The target was an EthD domain-containing protein from Sphingobium.

Target sequence: MKKMIVFLKKKKGMSFEDFRDHYENVHVPLCGERIGHLIQDFRRYYPQNLNNLYHGRPDADASYDDGTSYDAIAVYTIKSEEALAELVRIGQDVEFQRLITQDEERFCDRAATREGVADEFTGLGING

Starting nanobody, numbered sequentially along the chain: EVQLVESGGGLVQAGGSLRLSCVASGITVSDRAFAWYRQPPGNERDWVATIVKKGTNYADSVKGRFTVSRDNAKNTLYLQMNSLEPEDTATYYCWDIEDDIWGQGTLVTVSS

Here is the predicted structure of the unmutated complex.
């Protein structure tokens, strides 16, 4: 199945708690009402204490931040190719765009938020 | 002009029940997204519940005690509050998510 991944940055000046509460309690229900029938699974992850992969290495710059840290990661499992096509069509509807964009502006930095399609791989990569 | 008017607040003993109303004008409440928020004295506004066309969601602190519903004939949203606790003391607001309109609020005081 195809996954959609969204990397969200919170609105500047907004606390993380207010960002998470708005996303979970207002935005997610608003979206789910309109597209939830196309989604098999929808997971939200709120990263905490992100560290550079090079942490603890002698030459690592622990303070380096290239601006790619995000406040939430959302992963959508879309039911089928037909559901994906319908999701794209709904996403182009003017009233849907107005409603969703209006709410996004309440809690996230839309210019810094990114989305894409991803292939999922599972398992431990070990053959018996 | 869209307006929301809350009512039904008052003084109630712990363990009691109260039903808040949010009467809408300028829009219909059917199939429309709304939320209830509350502001305890001296604190920030906290989310209580959301109602959308096909569902409701509640804050953990009120789940099982509070219920949101609509009466389309009266163009009114309700917040039924049961098993009230002193920590539920707050001004309660309804919010029209779609037009970003808030009511003026109704005060609920729960005495021990």
């Amino acid at each position: 199945m195809k996954k959609m991944i969204v990397f969200l940055k919170k609105k500047k000046g907004m606390s993380f708690e207010d960002f998470r509460d708005h996303y979970e309690n207002v935005h997610v229900p608003l979206c789910g009402e309109r597209i939830g029938h196309l989604i098999q699974d929808f997971r939200r992850y709120y990263p905490q204490n992100l560290n550079n992969l090079y942490h603890g290495r002698p030459d690592a710059d622990a303070s380096y931040d290239d601006g790619t840290s995000y406040d939430a990661i959302a992963v959508y499992t879309i039911k089928s190719e037909e559901a994906l096509a319908e999701l794209v069509r709904i996403g182009q509807d003017v009233e849907f765009q107005r409603l969703i964009t209006q709410d996004e502006e309440r809690f996230c930095d839309r210019a810094a938020t990114r989305e894409g399609v991803a292939d999922e791989f599972t398992g431990l990569g070990i053959n018996g | 002009e869209v307006q929301l008017v809350e009512s039904g607040g008052g003084l109630v003993q712990a363990g009691g029940s109260l039903r808040l109303s949010c009467v809408a004008s300028g829009i219909t409440v059917s199939d429309r997204a709304f939320a209830w928020y509350r502001q305890p004295p001296g604190n920030e506004r906290d989310w209580v519940a959301t109602i959308v066309k096909k569902g409701t969601n509640y804050a953990d602190s009120v789940k099982g005690r509070f219920t949101v519903s609509r009466d389309n004939a009266k163009n009114t949203l309700y917040l039924q509050m049961n098993s009230l606790e002193p920590e539920d003391t707050a001004t309660y607001y309804c919010w029209d998510i779609e037009d970003d309109i808030w009511g003026q609020g109704t005060l609920v005081t729960v005495s021990s």

All structures and binding outcomes described here were predicted by computation, not measured.

The first step was Thr50→Ser in the binder's CDR2, which the model suggested left affinity lower than in its parent, the starting design. Thr50 had hydrogen-bonded to the backbone of target Asn25, whereas the variant could not be placed reliably. Serine keeps the hydroxyl, so threonine's methyl group may have oriented that bond or added packing. Thr50 was retained.

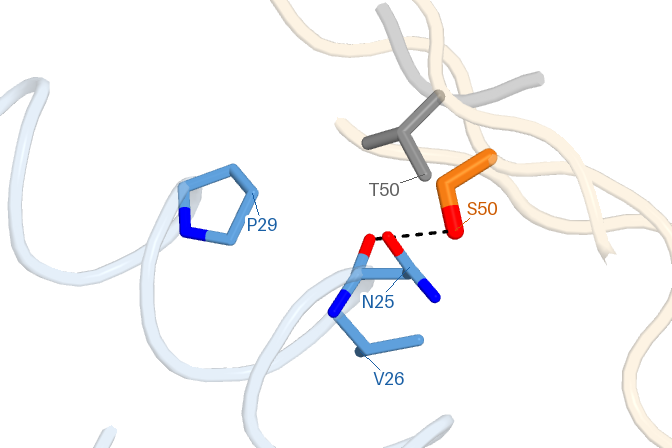
Thr50→Ser, with the old side chain in gray, the new one in orange and target Asn25, Val26 and Pro29 in blue. Dashes in these pictures mark polar contacts in a single prediction; the text goes by what most predictions agree on, which may be fewer bonds.

Lys54→Val with Asn57→Val, both in CDR2, could be thought of as neutral for predicted binding. Val54 still lay against target Glu33 but lacked the backbone hydrogen bond that Lys54 had made to it. Val57 rested on target Pro29, where Asn57 had only grazed Glu24 and Asn25. The loss and gain may have cancelled, and neither mutation was kept.

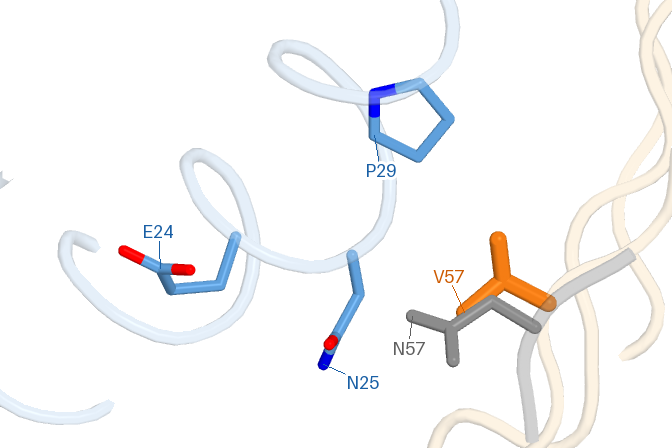
Asn57→Val beside target Glu24, Asn25 and Pro29.

Upon Gly55→Ile in CDR2, the complex was predicted to form about as readily as before. Neither residue made a lasting contact with the target. Binder Lys53 gained a salt bridge to target Glu33, while both Lys53 and Lys54 lost their backbone hydrogen bonds to it, apparently an even exchange. The parent was unchanged.

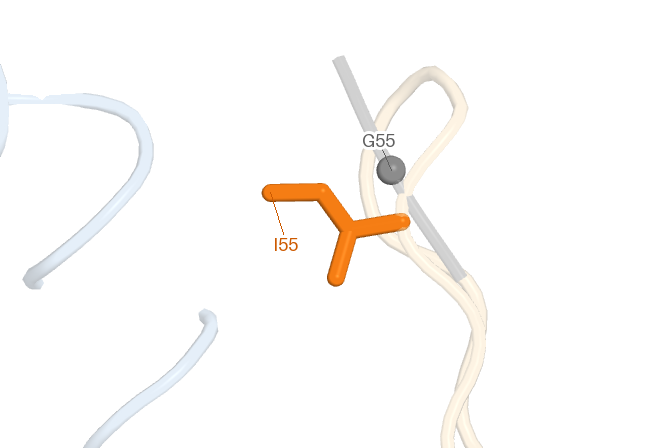
Gly55→Ile, with no target residue near enough to be drawn.

The joint effect of Lys53→Gly in CDR2 and Glu98→Asn in CDR3 was computed to be favorable for binding. Gly53 only brushed target Glu33, and the backbone hydrogen bonds to it from binder positions 53 and 54 disappeared. Asn98 stayed against target Leu99 but gave up the glutamate's salt bridge to Arg34 and backbone hydrogen bond to Gln102. Binder Val52, however, now reached target Leu30. Closer nonpolar packing may have outweighed the polar losses, although neither mutation could be credited alone. This variant became the parent.

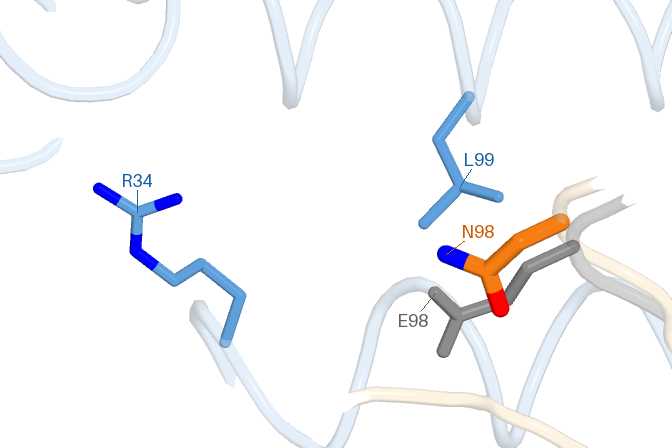
Glu98→Asn beside target Arg34 and Leu99.

Asn98→Asp and Asp100→Gln in CDR3, when compared with the new parent, produced far looser predicted binding. Asn98 had lain against target Leu99 and Asp100 had skimmed Gln102 and Arg106, but the variant had no dependable binding geometry. A charge beside leucine, or the removal of an acid near arginine, could have been responsible. Both mutations were dropped.

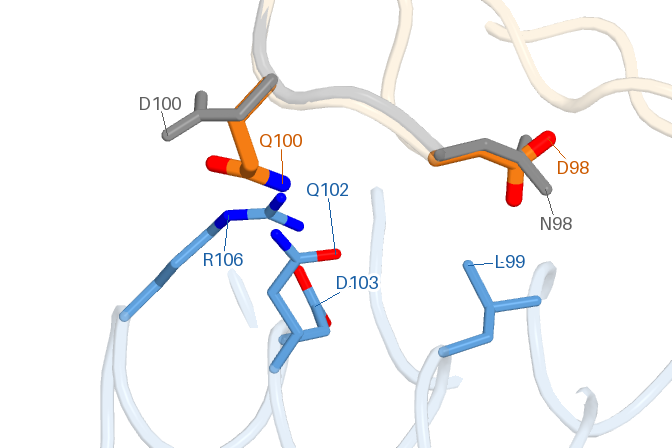
Asn98→Asp and Asp100→Gln, overlaid on the parent's pose, with target Leu99, Gln102, Asp103 and Arg106.

For Val52→Gly in CDR2 with Asp100→Thr in CDR3, the model suggested a much lower affinity than the parent's. It found no convincing arrangement of the complex. Glycine removed the side chain that had covered target Pro29, Leu30 and Glu33, while threonine removed the charge near target Arg106. The two possible costs could not be separated, and the parent stood.

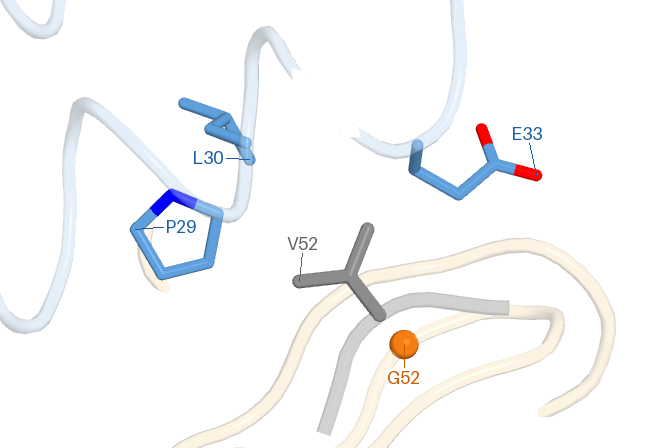
Val52→Gly, overlaid on the parent's pose, with target Pro29, Leu30 and Glu33.

The next step, Val52→Ala with Gly53→Ala, amounted to a large downgrade in predicted binding. Val52 had met target Pro29, Leu30 and Glu33, with Gly53 at the edge of Glu33, but the variant's contacts were too uncertain to describe. Trimming the valine without supplying packing elsewhere may have been costly, or alanine at 53 may have restricted the loop. The pair was discarded.

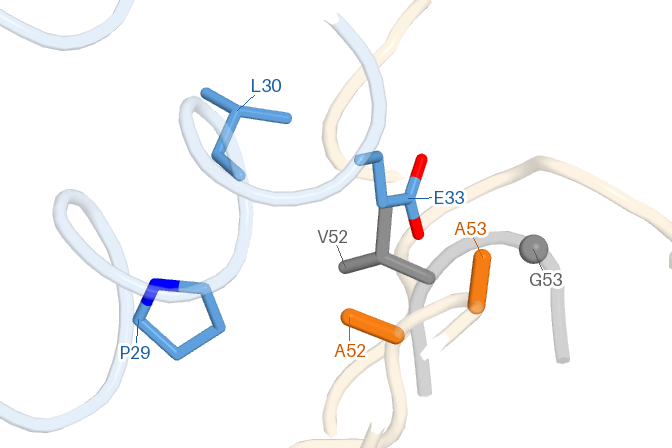
Val52→Ala and Gly53→Ala beside target Pro29, Leu30 and Glu33.

Upon Ala33→Asn in CDR1, the complex was expected to form more readily. Alanine had scarcely reached target Leu30, whereas the longer asparagine settled against it. No new hydrogen bond appeared, so the benefit probably came from filling space beside the leucine, which even a polar side chain can do. Asn33 was carried forward.

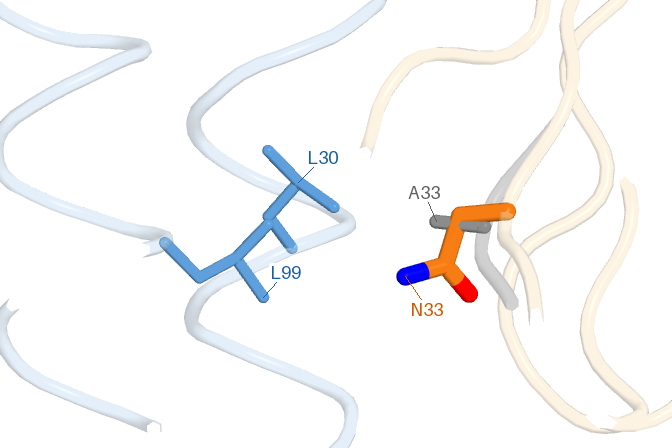
Ala33→Asn beside target Leu30 and Leu99.

Val52→Ala combined with Gly55→Ile had a favorable computed effect on binding. Ala52 kept contact with target Pro29 and Glu33 but let go of Leu30. Where Gly55 had made no stable contact, Ile55 spread over target Pro29, Gly32 and Glu33, and binder Thr50 also came against Pro29. Both mutations had appeared earlier without improvement, so their value seemed to depend on context. Perhaps the smaller residues at 52 and 53 let isoleucine reach the helix, where Gly32 offers a surface unobstructed by a side chain. This variant became the parent.

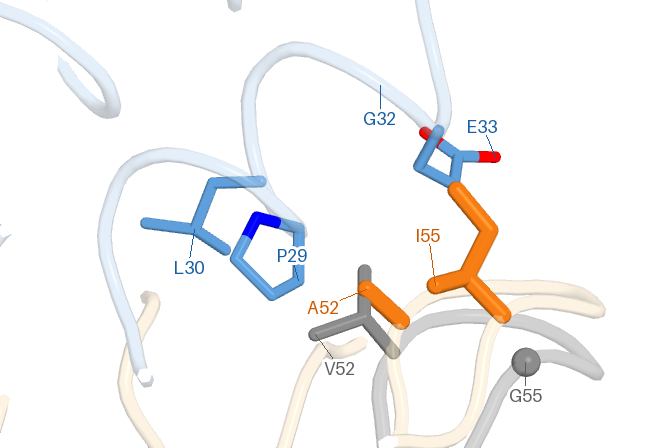
Val52→Ala and Gly55→Ile beside target Pro29, Leu30, Gly32 and Glu33.

Gly53→Lys and Asn57→Phe in CDR2, set against this parent, gave much looser modelled binding. Gly53 had been in slight contact with target Glu33, and Asn57 with Glu24, Asn25 and Pro29, but no trustworthy complex emerged for the variant. Lysine had been accommodated in the starting design, so it may have suited the altered loop less well, or the phenyl ring may have crowded the helix. Neither was adopted.

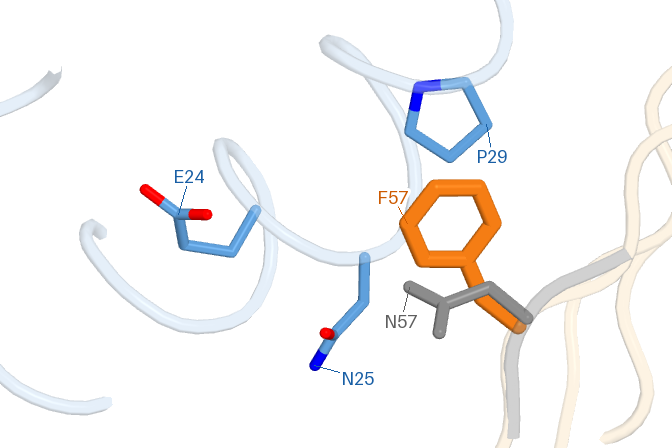
Asn57→Phe beside target Glu24, Asn25 and Pro29.

The model suggested that Ala52→Ser in CDR2 left affinity far lower than before. Serine lay against target Pro29 and Glu33 just as alanine had, so the contacts did not explain the result. One possibility was the cost of burying a hydroxyl with no hydrogen-bond partner. Ala52 stayed.

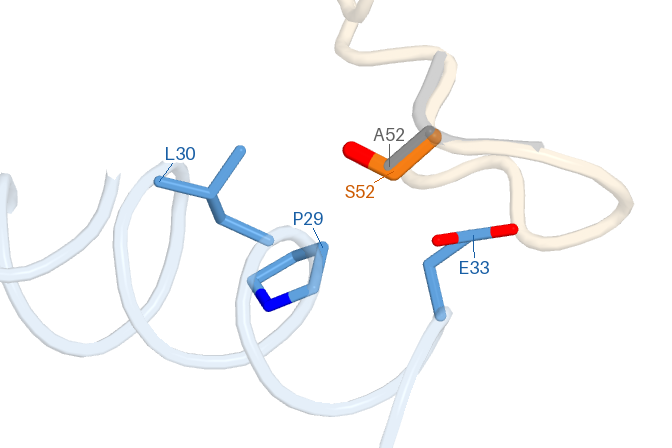
Ala52→Ser beside target Pro29, Leu30 and Glu33.

Ile55→Tyr in CDR2 with Ile97→Arg in CDR3 was best regarded as a severe downgrade to predicted binding. Ile55 had covered target Pro29, Gly32 and Glu33, while Ile97 had sat on Val26 and Leu30 and made a backbone hydrogen bond to Arg106. The variant could not be positioned with confidence. Arginine plausibly fitted poorly on a nonpolar patch beside another arginine, though tyrosine's bulk may also have mattered. Both isoleucines were retained.

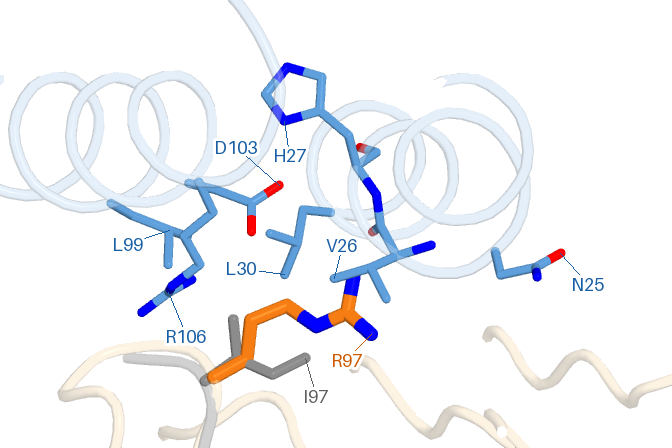
Ile97→Arg, overlaid on the parent's pose, with target residues including Val26, Leu30, Leu99 and Arg106.

Upon Asn57→His in CDR2, the modelled complex formed about as readily as the parent's. Histidine leaned on target Asn25 and Pro29, which asparagine had only skirted, and binder framework residue Glu44 no longer sat near the like charge of target Asp18. These seemingly helpful changes brought no clear gain, and the mutation was not kept.

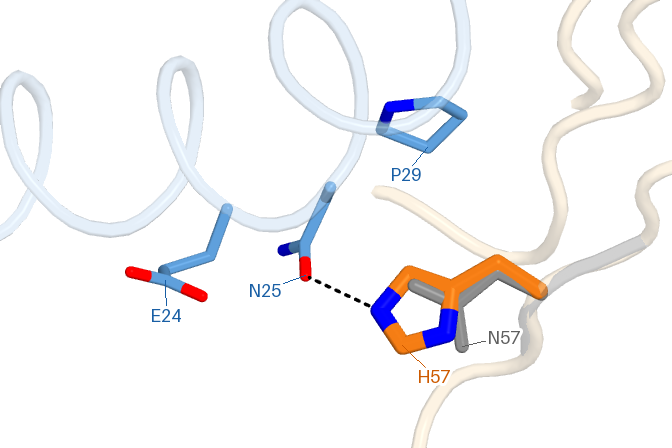
Asn57→His beside target Glu24, Asn25 and Pro29.

The effect of Asp100→Gly in CDR3 was predicted to be unfavorable for binding. In this parent, Asp100 formed a salt bridge with target Arg106, which glycine hardly reached. Binder Trp95 also lost its contact with target Val26. A new salt bridge between binder Asp99 and target Arg98 apparently failed to compensate, and Asp100 was retained.

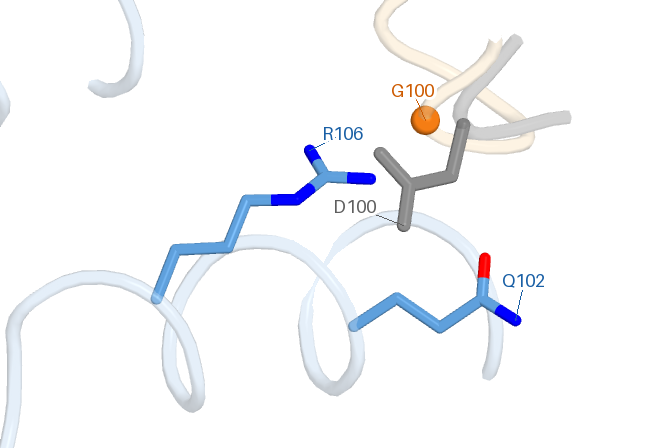
Asp100→Gly beside target Gln102 and Arg106.

Lys54→Glu in CDR2, when compared with the parent, produced roughly equivalent predicted binding. By this stage Lys54 had no persistent contact with the target, and glutamate made none either, which probably explained why reversing the charge mattered so little. The parent kept its lysine.

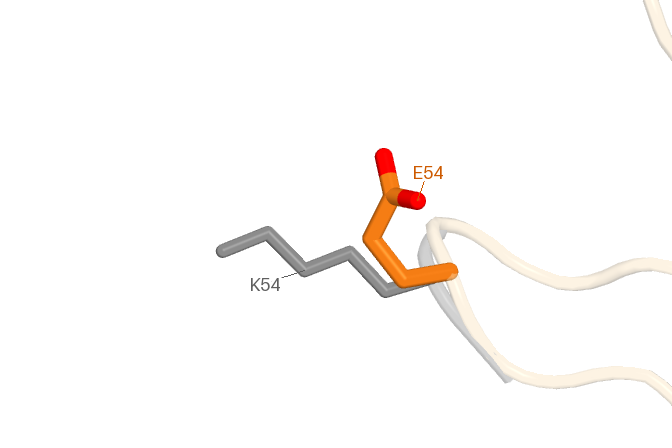
Lys54→Glu, with no target residue near enough to be drawn.

With Asn57→Ile in CDR2 and Asn98→Phe in CDR3, the model put affinity far below the parent's. Ile57 made fuller contact with target Asn25 and Pro29, and Phe98 lay against target Arg98 instead of Leu99. Binder Glu44 was no longer near target Asp18, but the salt bridge from binder Asp100 to target Arg106 was lost. Because histidine at 57 had made similar contacts harmlessly, disturbance of CDR3 by phenylalanine seemed the likelier cause, though it was not tested alone. The pair was rejected.

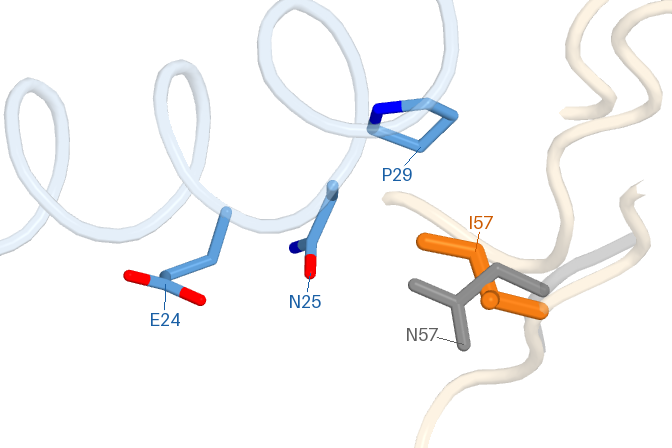
Asn57→Ile beside target Glu24, Asn25 and Pro29.

Ile55→Ser in CDR2 together with Ile97→Ser in CDR3 represented a large downgrade in computed binding. No reliable complex was obtained. Small, polar serines presumably could not replace the packing of Ile55 around target Pro29 and Gly32, or of Ile97 on Val26 and Leu30, although each mutation's share was unknown. The parent was unchanged.

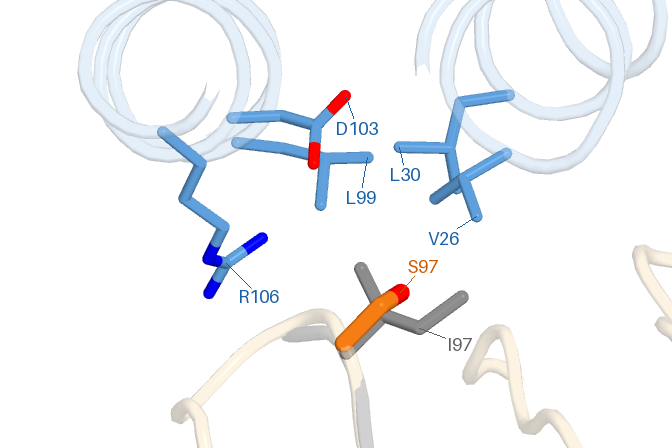
Ile97→Ser, overlaid on the parent's pose, with target Val26, Leu30, Leu99, Asp103 and Arg106.

Upon Asn33→Tyr in CDR1, the complex was predicted to form about as readily as before. Asparagine had met only target Leu30, whereas tyrosine also reached Glu33, Arg34 and Leu99 and hydrogen-bonded to that glutamate. Binder Asn98, however, lost its contact with target Leu99, so the ring may partly have replaced existing packing. Asn33 was retained.

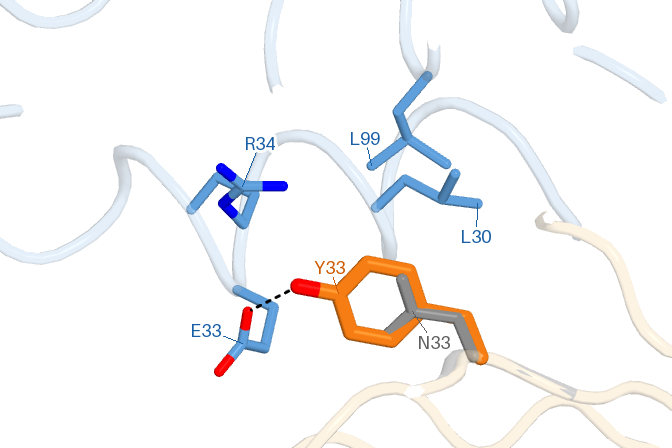
Asn33→Tyr beside target Leu30, Glu33, Arg34 and Leu99.

The best design overall carried Ala33→Asn, Val52→Ala, Lys53→Gly, Gly55→Ile and Glu98→Asn. It was predicted to bind far better than the starting nanobody, with moderate confidence in the modelled interface.

Final sequence: EVQLVESGGGLVQAGGSLRLSCVASGITVSDRNFAWYRQPPGNERDWVATIAGKITNYADSVKGRFTVSRDNAKNTLYLQMNSLEPEDTATYYCWDINDDIWGQGTLVTVSS

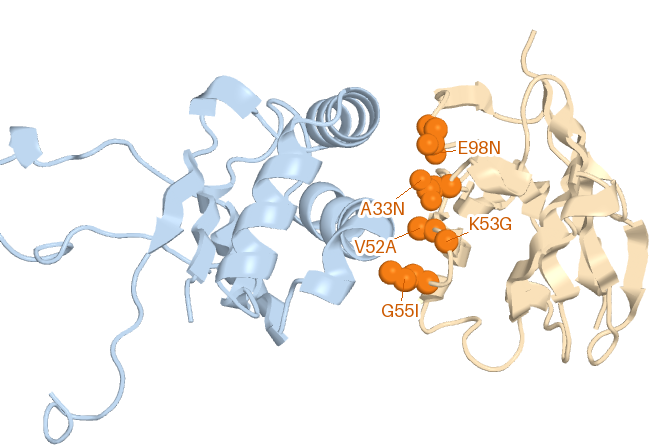
The whole final complex, with the target in pale blue, the binder in pale orange and the side chains that differ from the start as orange spheres.

Taken together, the predictions favored close, largely nonpolar packing along the target's helical surface from Asn25 to Glu33. In the binder's CDR2, this meant threonine at 50, bonded to the backbone of target Asn25, and alanine at 52 paired with isoleucine at 55 around target Pro29, in a loop with glycine at 53. Framework Trp47 rested on target Asn25, and CDR3 Trp95 on His22, Val26 and Arg106, though neither tryptophan was varied. The favored CDR3 also had a hydrophobic isoleucine at 97 on target Val26 and Leu30, a compact, neutral asparagine at 98 beside Leu99, and an acid at 100 facing Arg106. Binder position 33 did best with a side chain long enough to reach target Leu30, asparagine and tyrosine serving about equally.

The predictions argued against serine at binder position 50 or 52 and against losing the acid at 100. On the less direct evidence of paired mutations, they also disfavored glycine at 52, enlarging Gly53, aspartate or phenylalanine at 98, and replacing the two isoleucines with polar or charged residues. Position 54 tolerated change, and extra contacts from 57 earned no predicted gain. What the predictions favored was a combination of side chains that fitted the helix together, more than simply additional contacts.